# Fitting a nanobody to a Streptomycetaceae DUF6968 protein

A tryptophan marks this site on a DUF6968 domain-containing protein from Streptomycetaceae. It sits on a strand, offering both a broad aromatic ring and a backbone able to make hydrogen bonds. The binder was a 115-residue nanobody.

The target, possibly one domain of a longer protein: MPELGQVIARRELTSTAADGSTHPVVLEVGMPVQVPAEGGDWYCPCRISGRAGSVERVTAIWGVDSWQALLLALSLFPAELGYGRAPELSWNGGADLALWPDPARYGDDQSDEGGRQQTEARPD

The starting nanobody: QVQLQESGGGLVQAGGSLRLSCAVSGIVFSDYSYYWYRQAPGKQRELVAIIFESGATIYADSAKGRFTISRDNTKNTVYLQMDNLKPEDTAVYYCNARYQYSSYWGQGTQVTVSS

Here is the predicted structure of the unmutated complex.
């Protein structure tokens, strides 16, 4: 069973029950670990704690290197908890949990200002 | 005995569609996350899509908008619907099941997209 290990990122969310009571839901990301037996692939451990109806466990998110494993682990949270999947959750008093990075959202600047578009269109 | 058997590959013209299947036995299917990878000759294996036990999905940029991963827990099968195929999608496609430290691979199915 993978262990969380050293926690490198943490966020506390608020869950609001139907009766209006609140309790914490905690997101944690651990240090990526290389596994020699898996051809040198990496996993990044992560955990969601305190969410009602969920089994608390460390989830190992795999990648070909530590960078990919980390990015995919961070992408787990918006994939699991996006607004439609976890309406009971809030962060900083609001429904936007600000769970990044979603690569499409983070790098997708749709600004119509010419400078930004020219910068993107001129990769050299 | 764990088995992942991919099927549905083949030759298709650019712009066409294929649906890959990965039939799974020997594990508790619903506990696992499933990854589709692909590998073209001379290239590193690359991620295409993930479907988690919850049904949540992640797609690589090359797959977004064209490919759809899905799972059917009653048939113990994972699917990859591939639409608007391009020659760059030519590769061997692999199904991979992961749970905790466990990792199981299929043998792969060839997808060839002709221009």
């Amino acid at each position: 069973m993978p262990e969380l290990g050293q926690v490198i990122a943490r966020r506390e969310l608020t869950s609001t029950a139907a009766d209006g009571s609140t309790h914490p839901v905690v997101l944690e990301v651990g240090m990526p670990v290389q596994v020699p037996a898996e051809g040198g692939d990496w996993y990044c451990p992560c955990r969601i704690s305190g969410r009602a109806g969920s089994v608390e466990r460390v989830t190992a998110i795999w990648g070909v290197d530590s960078w990919q494993a980390l990015l995919l682990a961070l992408s787990l949270f918006p994939a699991e908890l996006g607004y439609g999947r976890a309406p009971e959750l809030s962060w900083n008093g609001g429904a936007d949990l600000a769970l990044w990075p979603d690569p499409a959202r983070y790098g997708d600047d749709q600004s119509d200002e010419g400078g930004r578009q020219q910068t993107e269109a001129r990769p050299d | 005995q764990v088995q992942l058997q991919e099927s549905g590959g083949g030759l298709v013209q650019a712009g066409g569609s294929l649906r890959l299947s990965c039939a799974v036995s020997g594990i508790v299917f619903s506990d696992y996350s499933y990854y589709w990878y692909r590998q073209a000759p001379g290239k590193q294996r690359e991620l295409v899509a993930i479907i988690f036990e919850s049904g949540a999905t992640i797609y690589a940029d090359s797959a977004k908008g064209r490919f759809t991963i899905s799972r059917d827990n009653t048939k113990n099968t994972v699917y990859l619907q591939m639409d608007n195929l391009k020659p760059e999608d030519t590769a061997v496609y692999y199904c991979n099941a992961r749970y905790q430290y466990s990792s199981y691979w299929g043998q792969g199915t060839q997808v060839t997209v002709s221009s």

All structures and binding effects described here were computed, not measured. Numbering runs sequentially along each chain, without an antibody scheme.

Besides the tryptophan, W62, the target presented Y43 on a strand, R57 in a loop, and a helical face bearing L72, L76 and E80. Each mutant was made from the working design, the best so far, and compared with it.

## 1. R98→G

The swap R98→G in CDR3 was expected to help. The arginine had formed a salt bridge with target D41 and lain against target W62, whereas glycine only grazed the ring. Meanwhile, binder Y37 reached target V64 and hydrogen-bonded to target Q68. Removing a long side chain may have let the surfaces settle together, outweighing the lost charge pair. G98 entered the working design.

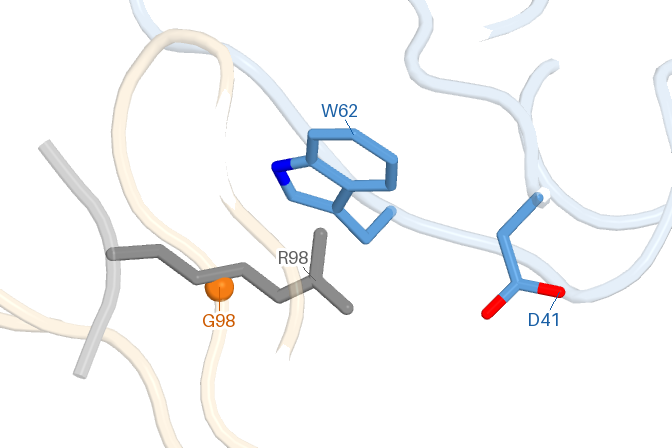
R98→G beside target D41 and W62, with the old side chain gray, the new one orange and target residues blue. These views use one predicted model apiece and draw its polar contacts as dashes; the text follows the consensus of the predictions, so the two can differ.

## 2. A56→L

In CDR2, A56→L was expected to hurt badly. The alanine had rested against A79 and E80 of the target helix, and the mutant could not be placed reliably. A space suited to a methyl group probably had no room for leucine. A56 stayed.

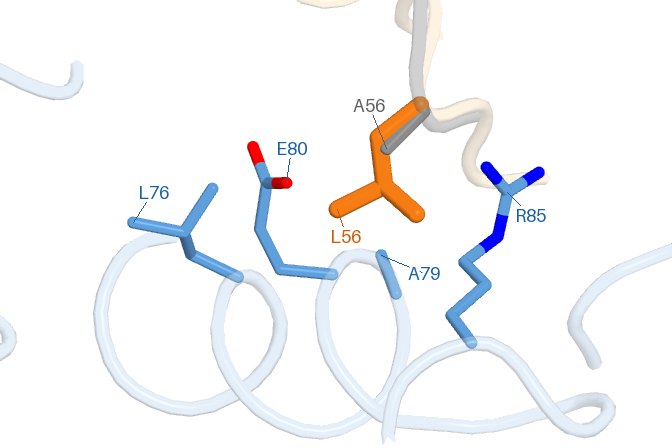
A56→L laid onto the earlier pose, near target L76, A79, E80 and R85.

## 3. Q100→V

Replacing CDR3's glutamine, Q100→V, was expected to help. Glutamine had touched target M1 and P2, and its backbone had bonded to target W62. Valine kept P2 and reached target Y43, whose ring plausibly suited a nonpolar neighbour. Elsewhere, binder E53 met target R57 and hydrogen-bonded to target T59, while binder Y37 lost its recent contacts. V100 was carried forward.

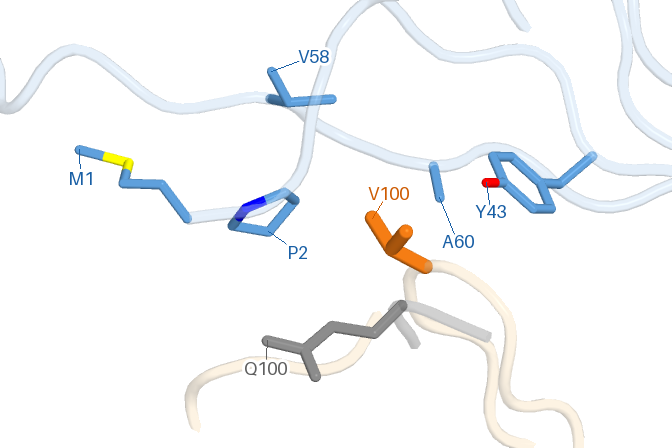
Q100→V with target M1, P2 and Y43.

## 4. Y35→I and F52→M

Together, Y35→I in CDR1 and F52→M in CDR2 were expected to hurt severely. The tyrosine had lain against target W62 and hydrogen-bonded to its backbone, while the phenylalanine had covered target I61 and L76. No dependable pose emerged. Isoleucine could not supply the tyrosine's bond, but the blame could not be divided between the swaps. Both were dropped.

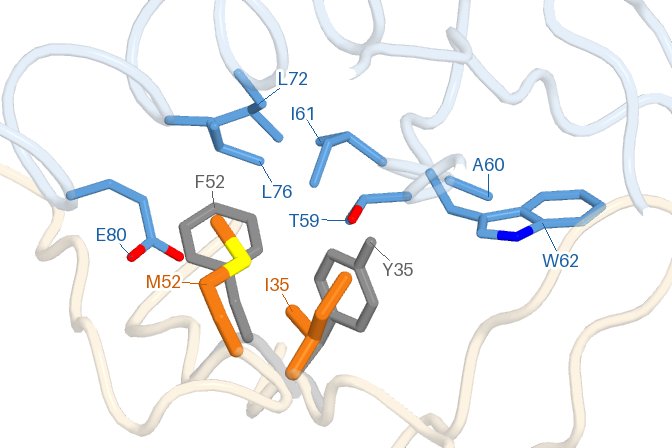
Y35→I and F52→M near target I61, W62 and L76.

## 5. S33→A and F52→N

The pairing of S33→A in CDR1 with F52→N was expected to help. Position 33 remained marginal, its light touch moving from target T59 and A60 to A60 and I61. Asparagine gave up the phenylalanine's contact with target I61, kept L76 and added a hydrogen bond to E80. Binder I58 also reached target L76, although binder E53 lost its R57 contact and its bond to T59.

An amide seems well suited to this boundary between a leucine and a carboxylate, but neither swap was tested alone. Both joined the working design.

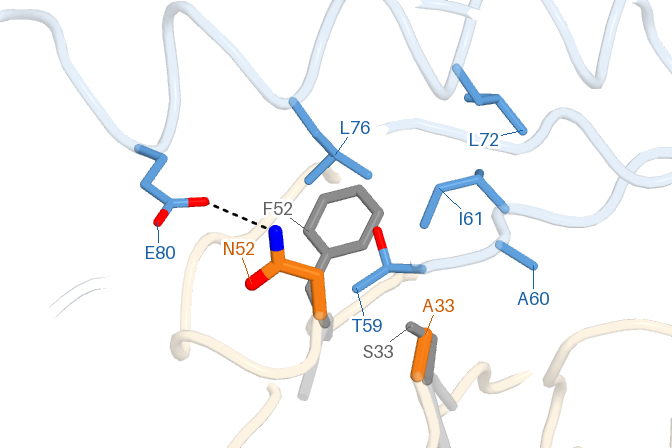
S33→A and F52→N with target A60, I61, L76 and E80.

## 6. S103→K

With S103→K in CDR3, essentially no change was expected. Lysine kept the serine's contacts with target E38 and W62 and added a salt bridge to D41, while binder I58 touched target L72. The charge pair may only have repaid the cost of shedding water and restraining a flexible side chain. S103 was retained.

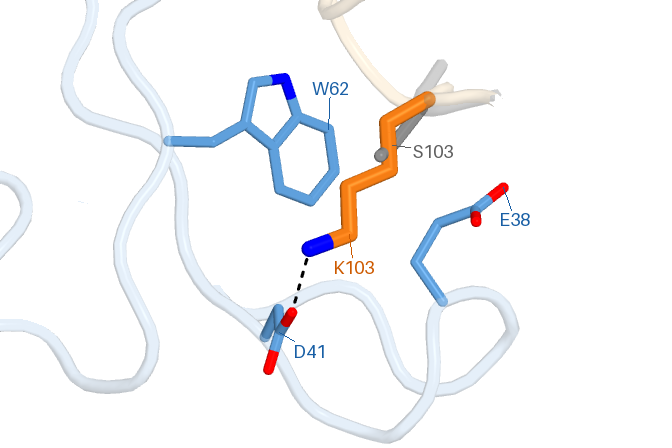
S103→K with target E38, D41 and W62.

## 7. V100→L

Lengthening the side chain through V100→L was expected to help. Valine had touched target P2 and Y43; leucine kept Y43 and exchanged P2 for E3. Binder Y99 also left target P2, and the backbone of binder D31 gained a hydrogen bond to target R57. The longer aliphatic group probably filled the space beside Y43 better. L100 was adopted.

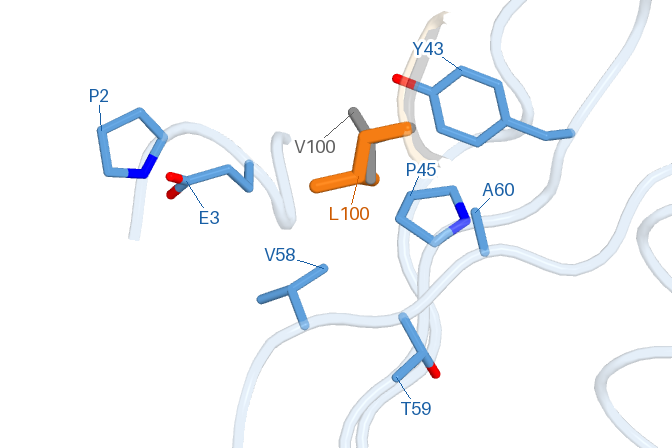
V100→L with target P2, E3 and Y43.

## 8. E53→I and G98→Y

Combining E53→I in CDR2 with G98→Y was expected to hurt greatly. The glutamate had rested on target V55 and T59, and the glycine had skimmed target A60 and W62. The mutant had no trustworthy placement. Crowding beside the tryptophan or loss of a polar group in CDR2 could each have been responsible. Neither swap was kept.

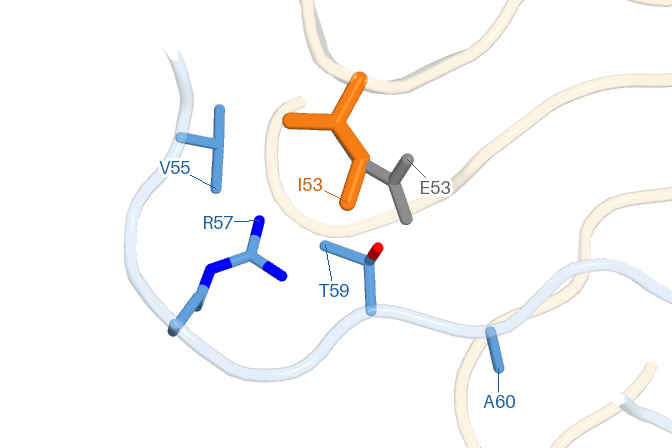
E53→I laid onto the earlier pose, near target V55, R57 and T59.

## 9. Y101→P

A heavy loss in binding was expected from Y101→P in CDR3. The tyrosine had leaned on target Y43, and the mutant's position was left uncertain. Proline removed the aromatic ring and also constrained the backbone, so either packing or loop shape may have suffered. Y101 remained.

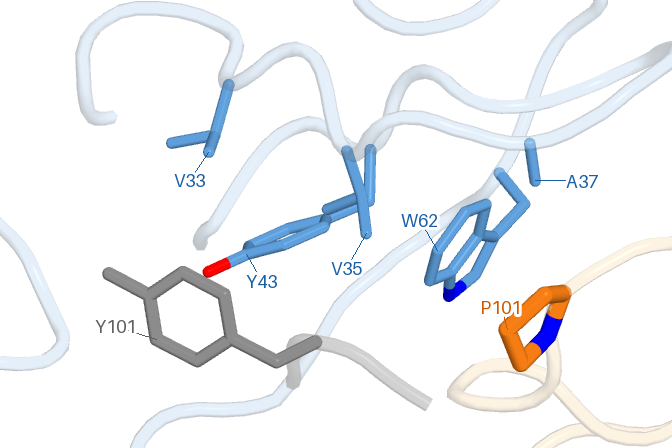
Y101→P laid onto the earlier pose, near target V33, V35 and Y43.

## 10. Y35→F and G98→S

The double swap Y35→F and G98→S was expected to hurt sharply. Both positions had faced target W62, the tyrosine bonding to its backbone and the glycine just brushing it. One hydroxyl was removed and another introduced nearby, and no credible complex resulted. The pair could not reveal which change mattered, and it was discarded.

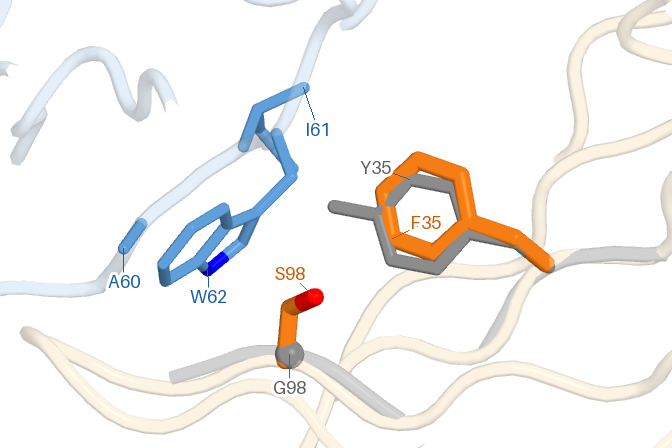
Y35→F and G98→S laid onto the earlier pose, near target A60, I61 and W62.

## 11. L100→Y

Enlarging position 100 again, L100→Y, was expected to hurt considerably. Tyrosine kept the leucine's contacts with target E3 and Y43, added M1 and P2, and hydrogen-bonded to the E3 backbone. However, binder S30 lost its backbone bond to target R57, binder D31 stopped resting on that arginine, and binder S54 lost its bond to the target V55 backbone. The ring apparently won local contacts by disturbing the fit of the other loops. L100 stayed.

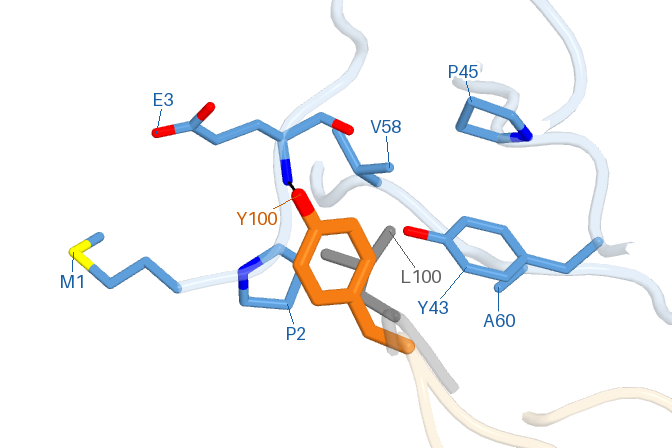
L100→Y with target M1, P2, E3 and Y43.

## 12. Y35→F

On its own, Y35→F was expected to hurt badly. Phenylalanine still lay against target W62 and also touched I61, but without the hydroxyl it could not bond to the W62 backbone. The pose shifted, breaking the backbone bonds from binder S30 and D31 to target R57, and the bond from binder S54 to target V55.

The hydroxyl therefore seemed to hold the nanobody in register. Its absence could also have been enough to explain mutants 4 and 10. Y35 was kept.

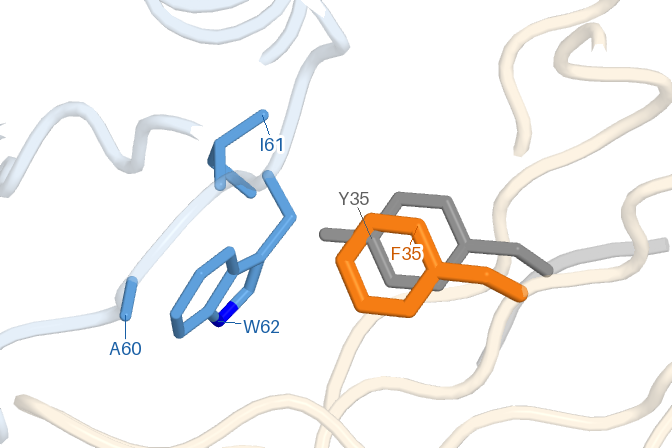
Y35→F with target A60, I61 and W62.

## 13. Y35→R and N52→S

Introducing Y35→R with N52→S was expected to hurt severely. Tyrosine had bonded to the target W62 backbone, and asparagine had touched target L76 while bonding to E80. No reliable arrangement was found. Arginine can donate hydrogen bonds but probably could not copy the tyrosine's geometry, and serine may have been too short. Their separate effects were unresolved, and both were rejected.

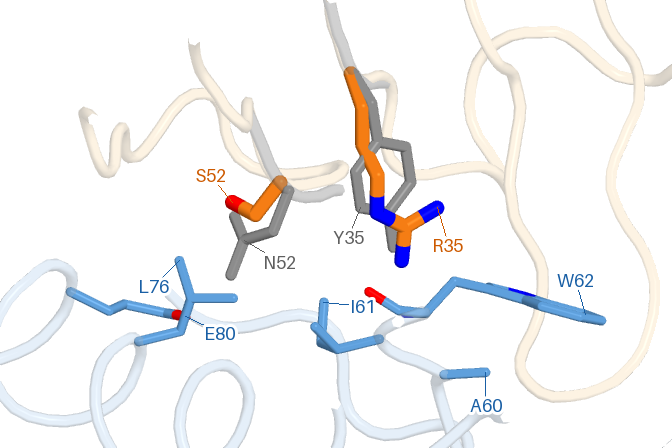
Y35→R and N52→S laid onto the earlier pose, near target W62, L76 and E80.

## 14. T57→I and Y101→I

Two isoleucines, T57→I in CDR2 and Y101→I, were expected to hurt substantially. Binder position 57 stayed peripheral, brushing target A79 and Y83 instead of L76 and A79. I101 still touched target Y43, but the pose moved. Binder L100 gained contact with target P2 and a backbone bond to W62, while binder S30 and D31 lost their backbone bonds to target R57. Losing the ring was a plausible cause, though not isolated here. Neither swap survived.

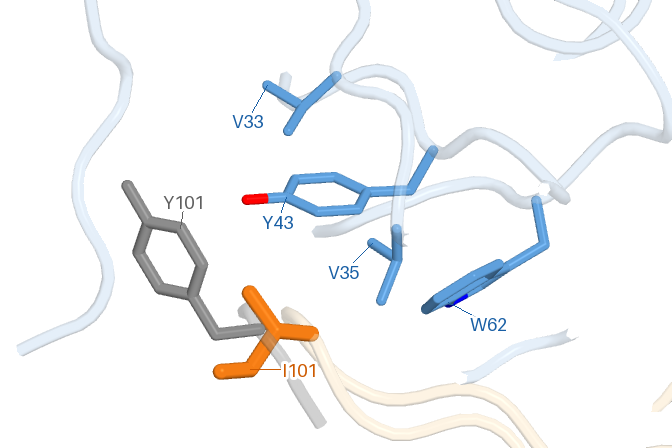
Y101→I with target V33, V35, Y43 and W62.

## 15. E53→S

Shortening the glutamate with E53→S was expected to hurt. It had lain against target V55 and T59, whereas serine made only glancing contact with target R57 and T59. Neighbouring binder S54 also lost its bond to the target V55 backbone. The glutamate's reach probably helped seat CDR2, and its charge may have suited the nearby arginine. E53 was retained.

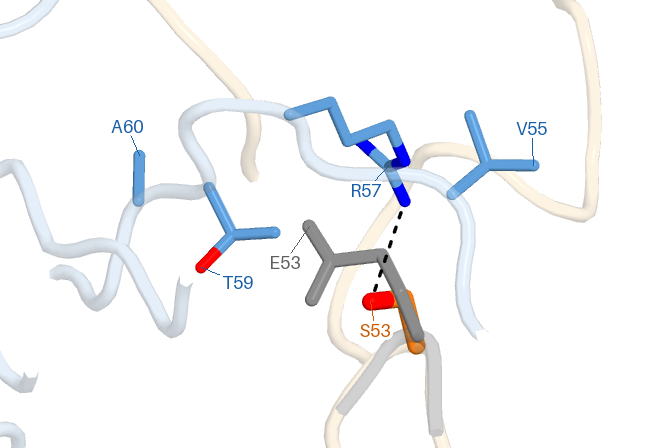
E53→S with target V55, R57 and T59.

## 16. Y101→A

Trimming the ring away with Y101→A was expected to hurt greatly. Alanine still contacted target Y43, and binder L100 gained a backbone bond to target W62, but binder S30 and D31 again lost their backbone bonds to target R57. Taken with the proline and isoleucine mutants, this suggested that merely touching Y43 was insufficient: the tyrosine's broad side chain seemed to support the wider interface. Y101 stayed.

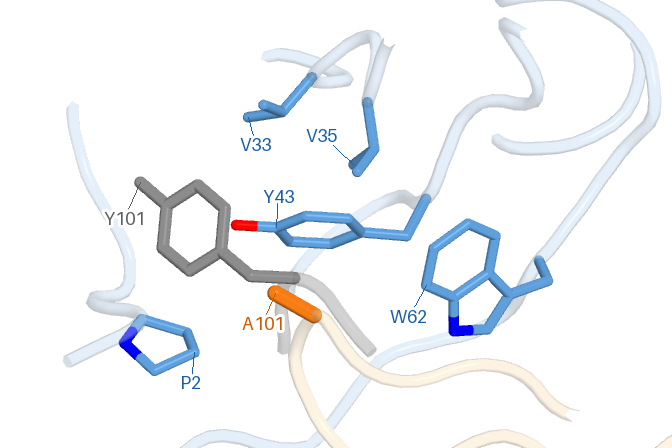
Y101→A with target V33, V35, Y43 and W62.

## What this target asks of a binder

The best design was mutant 7, carrying S33→A, F52→N, R98→G and Q100→L. Its modelled interface was confident, and it was predicted to bind far better than the starting nanobody.

Its sequence: QVQLQESGGGLVQAGGSLRLSCAVSGIVFSDYAYYWYRQAPGKQRELVAIINESGATIYADSAKGRFTISRDNTKNTVYLQMDNLKPEDTAVYYCNAGYLYSSYWGQGTQVTVSS

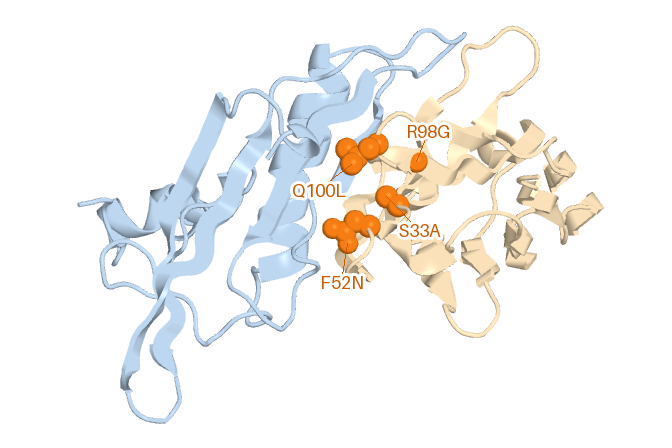
The final complex, with the target pale blue, the binder pale orange and side chains that differ from the start as orange spheres.

Around target W62, the predictions favored tyrosine at binder position 35, with its hydroxyl bonded to the backbone, and glycine at 98; the backbone of binder Y99 supplied another bond. Beside target Y43, they favored a medium aliphatic residue at 100, preferably leucine, and tyrosine at 101.

Along the target helix, binder L47, I50 and I58 provided nonpolar contacts, A56 fitted as a small side chain, and N52 and S54 bonded to target E80. At the target loop, binder S30 and D31 held R57 through their backbones, D31 added a salt bridge, and glutamate was preferred to serine at binder position 53.

The predictions argued against bulk at 56, tyrosine at 100, and losing either the hydroxyl at 35 or the ring at 101. A salt bridge to target D41 brought no evident advantage, and new local contacts were a poor trade when the hold on target R57 weakened.